# Fitting a nanobody to the helical face of a VapC toxin

This site posed a problem of mixed chemistry. Phenylalanines and a leucine offered a greasy patch, but beside them lay a lysine, a histidine and a glutamate, all costly to cover without polar partners. The target was a type II toxin-antitoxin system VapC family toxin from Bacteroidota, and the binder was a 120-residue nanobody.

Target sequence: MYYIDTDVLIHFLVNQNSSLHSQAKILLHQFVEEGNLSLSWLSIQEAAFVLAKLNQPNDVIITSLDFLTATIPINYGPAEFARAVTLAKLVGFKNFNDCLHTAIAEQYCTDLYTCNIKDFGIIKDHTFLNIHFVR

Starting design: QVQLVESGGGMVQPGGSLRLSCAASGFTFSDYYLSWVRRAPGKGPEWVSDILLRIGFRWYADSVKGRFTISRDNAKNTLYLQMNSLKPEDTALYYCARSRVYTDDGYDHWGQGTQVTVSS

Modelled complex:
């Protein structure tokens, strides 16, 4: 299973940067076809917030959320939160949600895809996940 | 063998609506987007909307979000563009086009286009 970080997901949903948008489309289509796509409820919550901040019309936001929830997103709870705190003690609390994404992905996935080289460049040394950078 | 045939264009007043159709044949959907692209007089092509045919996910240009809706009817192999709240700047020749998902090589097939004119 391959975990998609929220920033890659936003590049799929909205054409902000044509190169990143094209790469995100290729990745998500491939992972859906292979049955290997993982999204979490954390990613969907963040996507709803970011789409609103990007001034997307309500019907576009609703359609996007309908698609994302149809993927049967993975849940998380106290164990993933505790693991995220452990990671944040090692890499800093400034990007705690990146640590939480990592902890969630560790439960179900082998690979994590992100555009956030700065934060995940540090996190990669503290997880068994294969971290892939989309640039 | 691949065919894309547009219809439904016409003349309409500002604020009006039209529905364009694109009859598609000769290919299987799993590896393709279908797109609406428009060309206004004296201008280059402008992307309007895409649909990823396999999963039905849809994208819109900022200039048409909230006004236009792309959809499909699988039983009829037909793509639609519902255009509401039309403006004079929507006047263009509207094309249906196809592209591959796995490689971003641009559009490999185009229809003939259907003219939309929005004027008082």
């Amino acid at each position: 299973m391959y975990y998609i970080d929220t920033d890659v997901l936003i590049h799929f949903l909205v054409n902000q940067n044509s190169s990143l948008h094209s790469q995100a489309k290729i990745l998500l289509h491939q992972f859906v076809e292979e049955g290997n796509l993982s999204l979490s409820w954390l990613s969907i919550q963040e996507a709803a917030f970011v789409l609103a901040k990007l001034n997307q019309p309500n019907d576009v936001i609703i359609t996007s959320l309908d698609f994302l929830t149809a993927t049967i997103p993975i849940n998380y709870g106290p164990a993933e939160f505790a693991r995220a705190v452990t990671l944040a003690k090692l890499v800093g609390f400034k990007n705690f949600n990146d640590c939480l994404h990592t902890a969630i992905a560790e439960q179900y996935c082998t690979d994590l895809y992100t555009c956030n080289i700065k934060d995940f460049g540090i996190i990669k040394d503290h997880t068994f996940l294969n971290i892939h950078f989309v640039r | 063998q691949v065919q894309l045939v547009e219809s439904g264009g016409g003349m309409v007043q500002p604020g009006g609506s039209l529905r364009l159709s694109c009859a598609a044949s000769g290919f299987t959907f799993s590896d393709y987007y279908l797109s609406w692209v428009r060309r206004a007089p004296g201008k280059g092509p402008e992307w309007v909307s895409d649909i990823l045919l396999r999963i039905g996910f849809r994208w819109y240009a900022d200039s048409v979000k909230g006004r236009f809706t792309i959809s499909r009817d699988n039983a009829k192999n037909t793509l639609y563009l519902q255009m509401n709240s039309l403006k004079p700047e929507d006047t263009a020749l509207y094309y249906c086009a196809r592209s591959r998902v796995y490689t971003d090589d641009g559009y490999d097939h185009w229809g003939q286009g259907t003219q939309v004119t929005v004027s008082s």

All structures and binding outcomes here were computed, not measured. Numbering runs sequentially along each chain, without an antibody scheme.

At the start, the binder's CDR2 residues I55, F57 and W59 covered the patch around target F12, L13 and F67. Binder D50 and R54 formed salt bridges with target K25 and E33, respectively, while CDR3 rested against target H29 and Q30.

## Y102S + D104P

Following Y102S + D104P, the target was predicted to be bound far better than by the starting design. In CDR3, Y102 had leaned on target H29 and Q30, whereas serine only grazed target I26. Binder D104 had hardly reached target S22, but proline settled against S22, K25 and I26.

Proline's compact ring probably suited that helical surface while stiffening the loop, although neither replacement was tested alone. Both were carried forward.

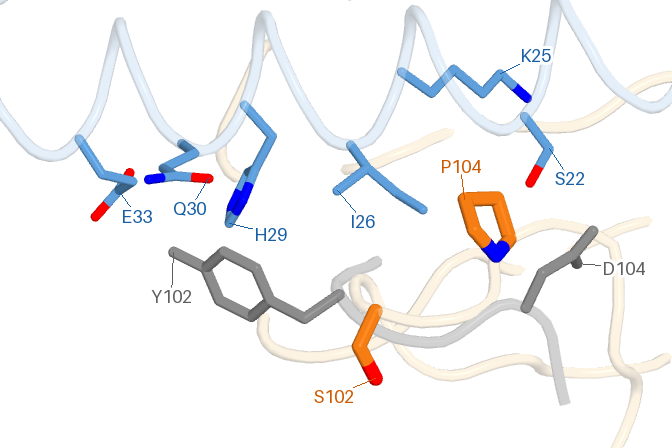
D104P and Y102S beside target S22, K25, I26, H29, Q30 and E33, with old side chains gray, new ones orange and target residues blue. These views use one predicted model apiece and draw its polar contacts as dashes; the text follows the consensus of the predictions, so the two can differ.

## R54N + S102M

Once R54N + S102M was made, the binder was expected to grip more loosely than the best design so far. In CDR2, asparagine exchanged the salt bridge to target E33 for hydrogen bonds to H29 and E33, while methionine made fuller contact with target I26 than serine had. These gains may not have repaid the lost charge pairing, and the variant was dropped.

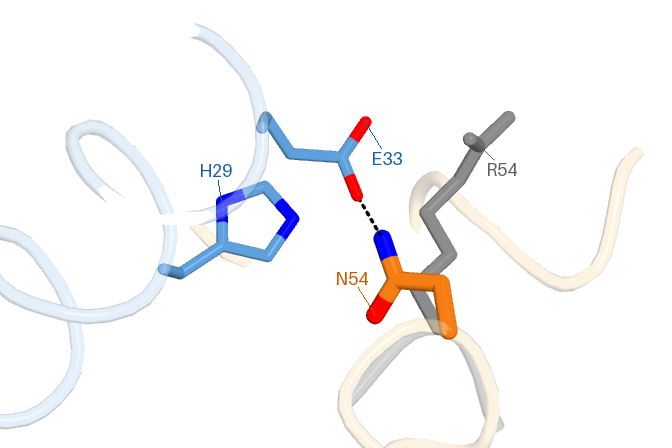
R54N with target H29 and E33.

## Y33W + R54L + S102M

Predicted binding with Y33W + R54L + S102M worsened greatly, so none was kept. In CDR1, tryptophan retained tyrosine's contact with target K25 and added I26, while the methionine now reached target Q30. Leucine lay against target H29 and E33 but could not pair with the acid.

Elsewhere, binder K65 and P104 lost their packing against target Q56 and K25, respectively. The missing salt bridge was again a suspect, perhaps compounded by a shifted fit.

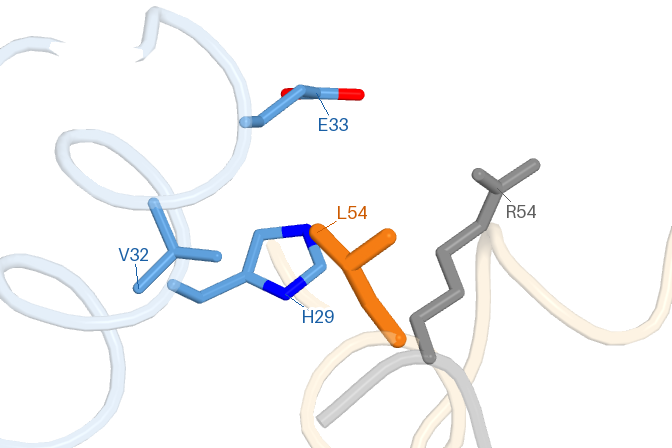
R54L beside target H29, V32 and E33.

## V101T + P104I

With V101T + P104I, the complex was predicted to form far less readily, and the pair was discarded. Binder V101 had touched target H29, and P104 had covered target S22, K25 and I26. The variant could not be placed reliably, so its contacts were unknown. Threonine's added polarity or the loss of proline's backbone restraint could have unsettled CDR3.

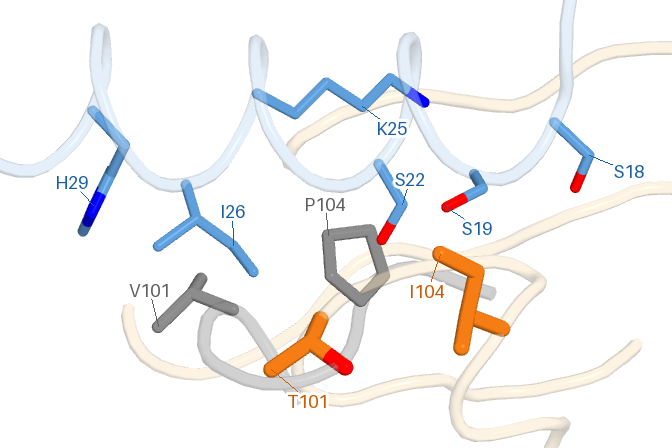
P104I and V101T laid onto the earlier design's pose, with target S18, S19, S22, K25, I26 and H29.

## R54N + W59R

Following R54N + W59R, the target was expected to be bound far worse than by the best design so far, which stayed unchanged. No dependable arrangement emerged. Binder W59 had nestled against target F12, H21 and K25 and hydrogen-bonded to the F12 backbone. Arginine would remove that broad ring and bring positive charge near the lysine, while asparagine again gave up the bridge to target E33.

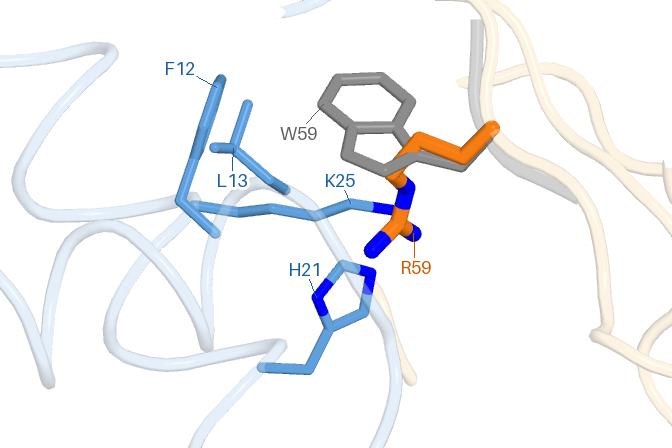
W59R superimposed on the earlier design's pose, with target F12, L13, H21 and K25.

## S102T + D105E

Once S102T + D105E was made, the modelled grip loosened, and neither replacement was retained. Each added a carbon to CDR3 without gaining a partner: position 102 still skimmed target I26, and position 105 still skimmed target S18 and S22. The contacts did not explain the decline.

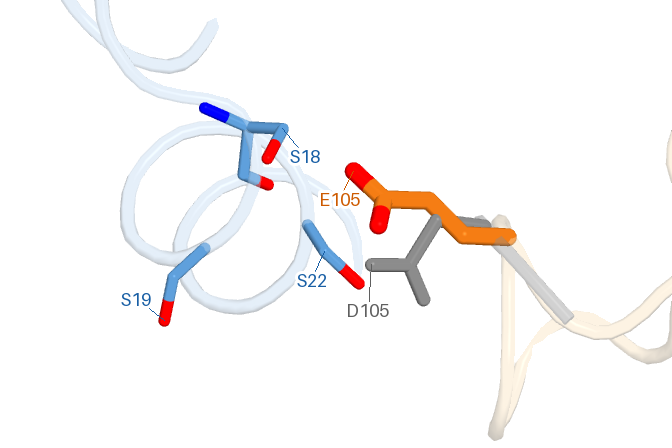
D105E near target S18, S19 and S22.

## D50E + P104W

Computed binding with D50E + P104W worsened sharply, and the variant was set aside. Its position on the target was uncertain. Glutamate preserved the charge that binder D50 had offered target K25, but its extra length may have spoiled the geometry. Tryptophan also put a bulky ring where proline had fitted against that same lysine and its neighbours.

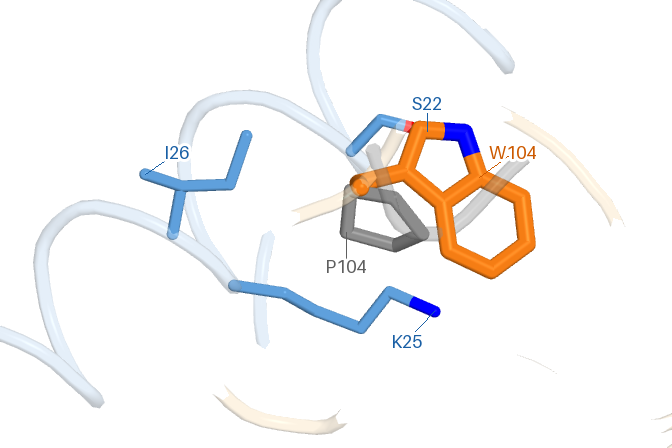
P104W with target S22, K25 and I26.

## Y33E + L52T

When the binder underwent Y33E + L52T, its complex was predicted to form much less readily, so both were abandoned. Binder Y33 had lain against target K25, and L52 against target H29, but no trustworthy structure showed what replaced those contacts. An acid near lysine might look attractive, yet lysine also has a long hydrocarbon stem, which an aromatic ring may cover better.

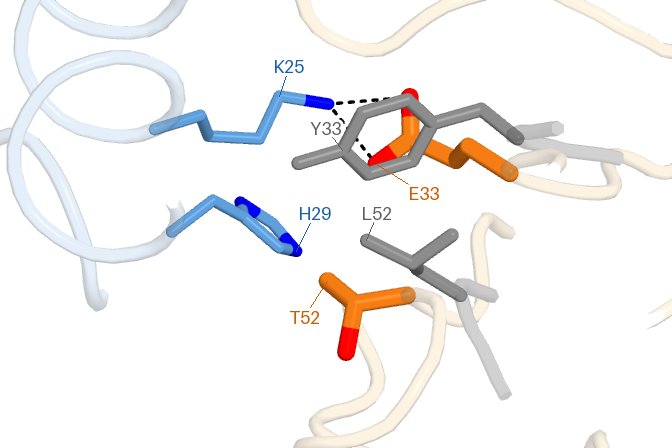
Y33E and L52T with target K25 and H29.

## D50Q + V101S

Following D50Q + V101S, the target was predicted to be bound far worse, and the pair went no further. The binding geometry was unresolved. Glutamine removed the charge facing target K25, and serine offered target H29 less nonpolar surface than valine had. Either loss could have mattered.

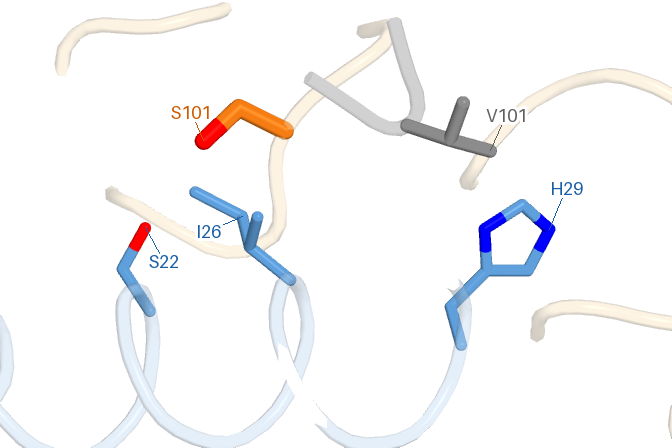
V101S laid onto the earlier design's pose, with target S22, I26 and H29.

## D50Y + P104I

Once D50Y + P104I was made, the binder was expected to grip far more loosely, and this variant too was dropped. It had no reliable placement. Tyrosine could not reproduce the salt bridge to target K25, and isoleucine lacked the ring that had met target S22, K25 and I26. Hydrophobicity alone may not suffice at binder position 104, though P104I never appeared by itself.

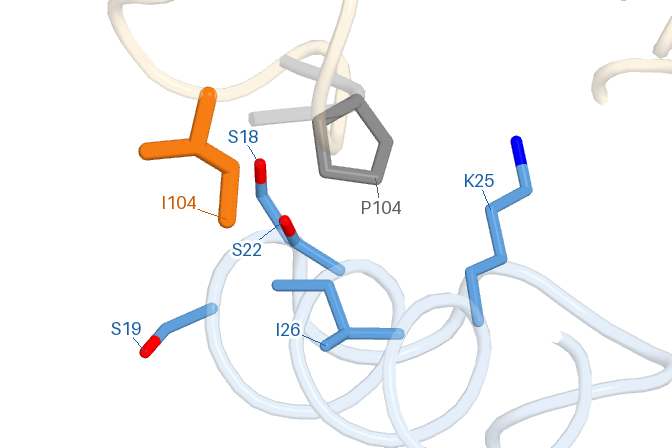
P104I overlaid on the earlier design's pose, with target S18, S19, S22, K25 and I26.

## Y33Q + F57Q

Predicted binding with Y33Q + F57Q worsened greatly, leaving the best design so far in place. Binder F57 had covered target L13, S64 and F67, while Y33 had flanked target K25. The new contacts could not be assigned, but flexible, polar glutamines were probably poor substitutes for flat rings against nonpolar surfaces.

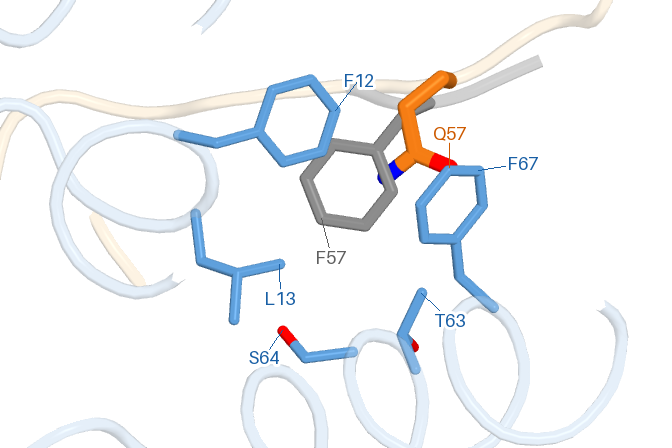
F57Q with target F12, L13, T63, S64 and F67.

## Y33L + D105S

With Y33L + D105S, the complex was expected to form far less readily, and neither was kept. No convincing orientation was found. Binder D105 had only brushed target S18 and S22, which cast suspicion on losing the tyrosine beside target K25. Leucine lacks both its ring and its hydroxyl, although a role for the aspartate could not be excluded.

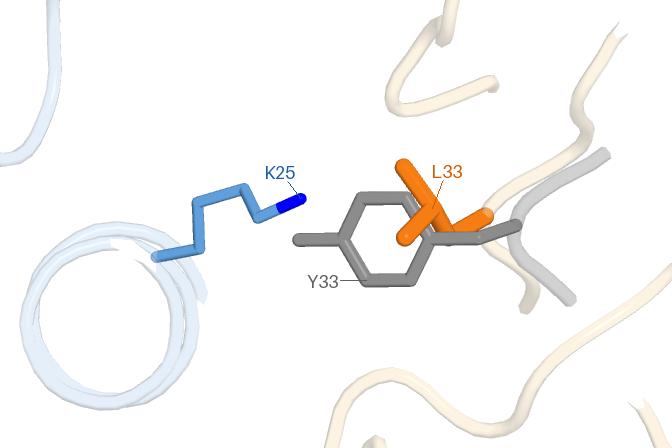
Y33L beside target K25.

## W59Q + D105T

Following W59Q + D105T, the target was predicted to be bound much worse, and the variant was discarded. Its placement was again doubtful. Glutamine can donate a hydrogen bond, but probably could not span target F12, H21 and K25 as tryptophan had. Threonine simultaneously removed a peripheral charge near target S18 and S22.

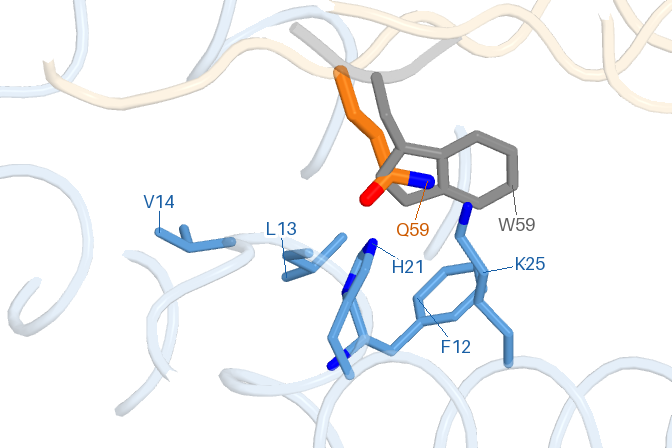
W59Q with target F12, L13, V14, H21 and K25.

## T28I + L52D + I55L

Once T28I + L52D + I55L was made, the binder was predicted to grip more tightly than the best design so far. Aspartate hydrogen-bonded to target H29, where leucine had merely rested against it. Binder position 55 shifted from target F12, H29 and F67 to V32 and F67, while position 28 in CDR1 made no persistent contact before or after.

Binder Y33 also gained a hydrogen bond to the backbone of target K25, and binder R54 came to lie against target H29. Giving the histidine a polar partner plausibly helped, but the effects could not be separated. All three replacements were carried forward.

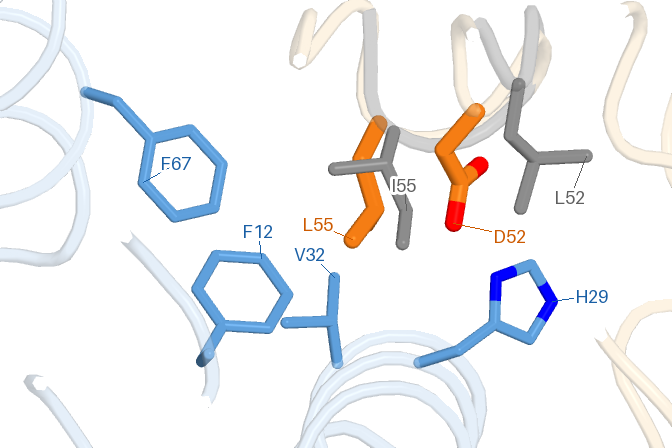
I55L and L52D with target F12, H29, V32 and F67.

## R100P + V101P

Modelled binding with R100P + V101P improved, and both were kept. In CDR3, position 100 had no lasting target contact as either residue, and P101 preserved valine's contact with target H29. Binder L55 gained packing against that histidine, while P104 lost it against target S22. These small shifts hardly explained the gain, so the adjacent prolines may instead have held the loop nearer its bound shape.

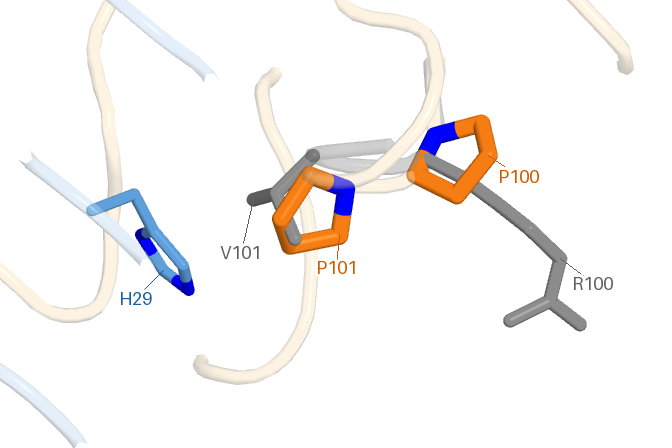
V101P and R100P with target H29.

## The resulting design

The best design overall carried T28I + L52D + I55L + R100P + V101P + Y102S + D104P. It was predicted to bind far better than the start, with a confidently modelled interface.

Final sequence: QVQLVESGGGMVQPGGSLRLSCAASGFIFSDYYLSWVRRAPGKGPEWVSDIDLRLGFRWYADSVKGRFTISRDNAKNTLYLQMNSLKPEDTALYYCARSPPSTPDGYDHWGQGTQVTVSS

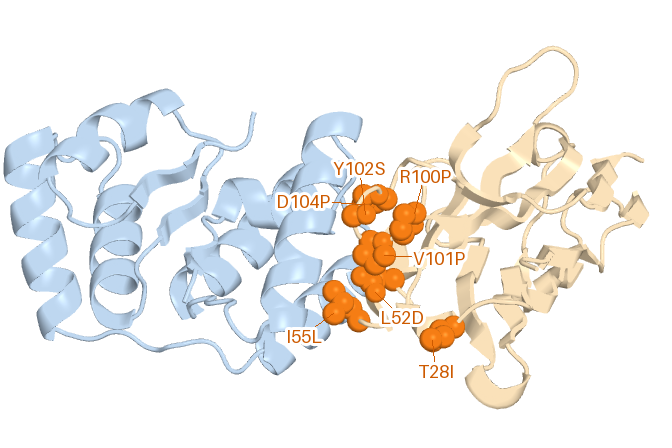
The whole final complex, with the target pale blue, the binder pale orange and side chains that differ from the start as orange spheres.

## What this target wants

The predictions favored a hydrophobic CDR2 surface, with L55, F57 and W59 covering target F12, L13, V32 and F67, and the tryptophan bonding to the F12 backbone. Beside it they favored matched polar partners: binder D50 and aromatic Y33 for target K25, binder D52 for target H29, and binder R54 for target E33.

In CDR3 they favored prolines at 100, 101 and 104, a small serine at 102, and D105, which ended up hydrogen-bonded to target S22. Framework W47 and K65 added contacts with the target's loops, at N15 and at Q56 and P57.

Predicted binding suffered in variants that altered the salt-bridging D50 or R54, replaced the aromatics at 33, 57 or 59, or put a larger residue at 104. Because replacements always came together, these preferences were better supported as combinations than as rules for single positions.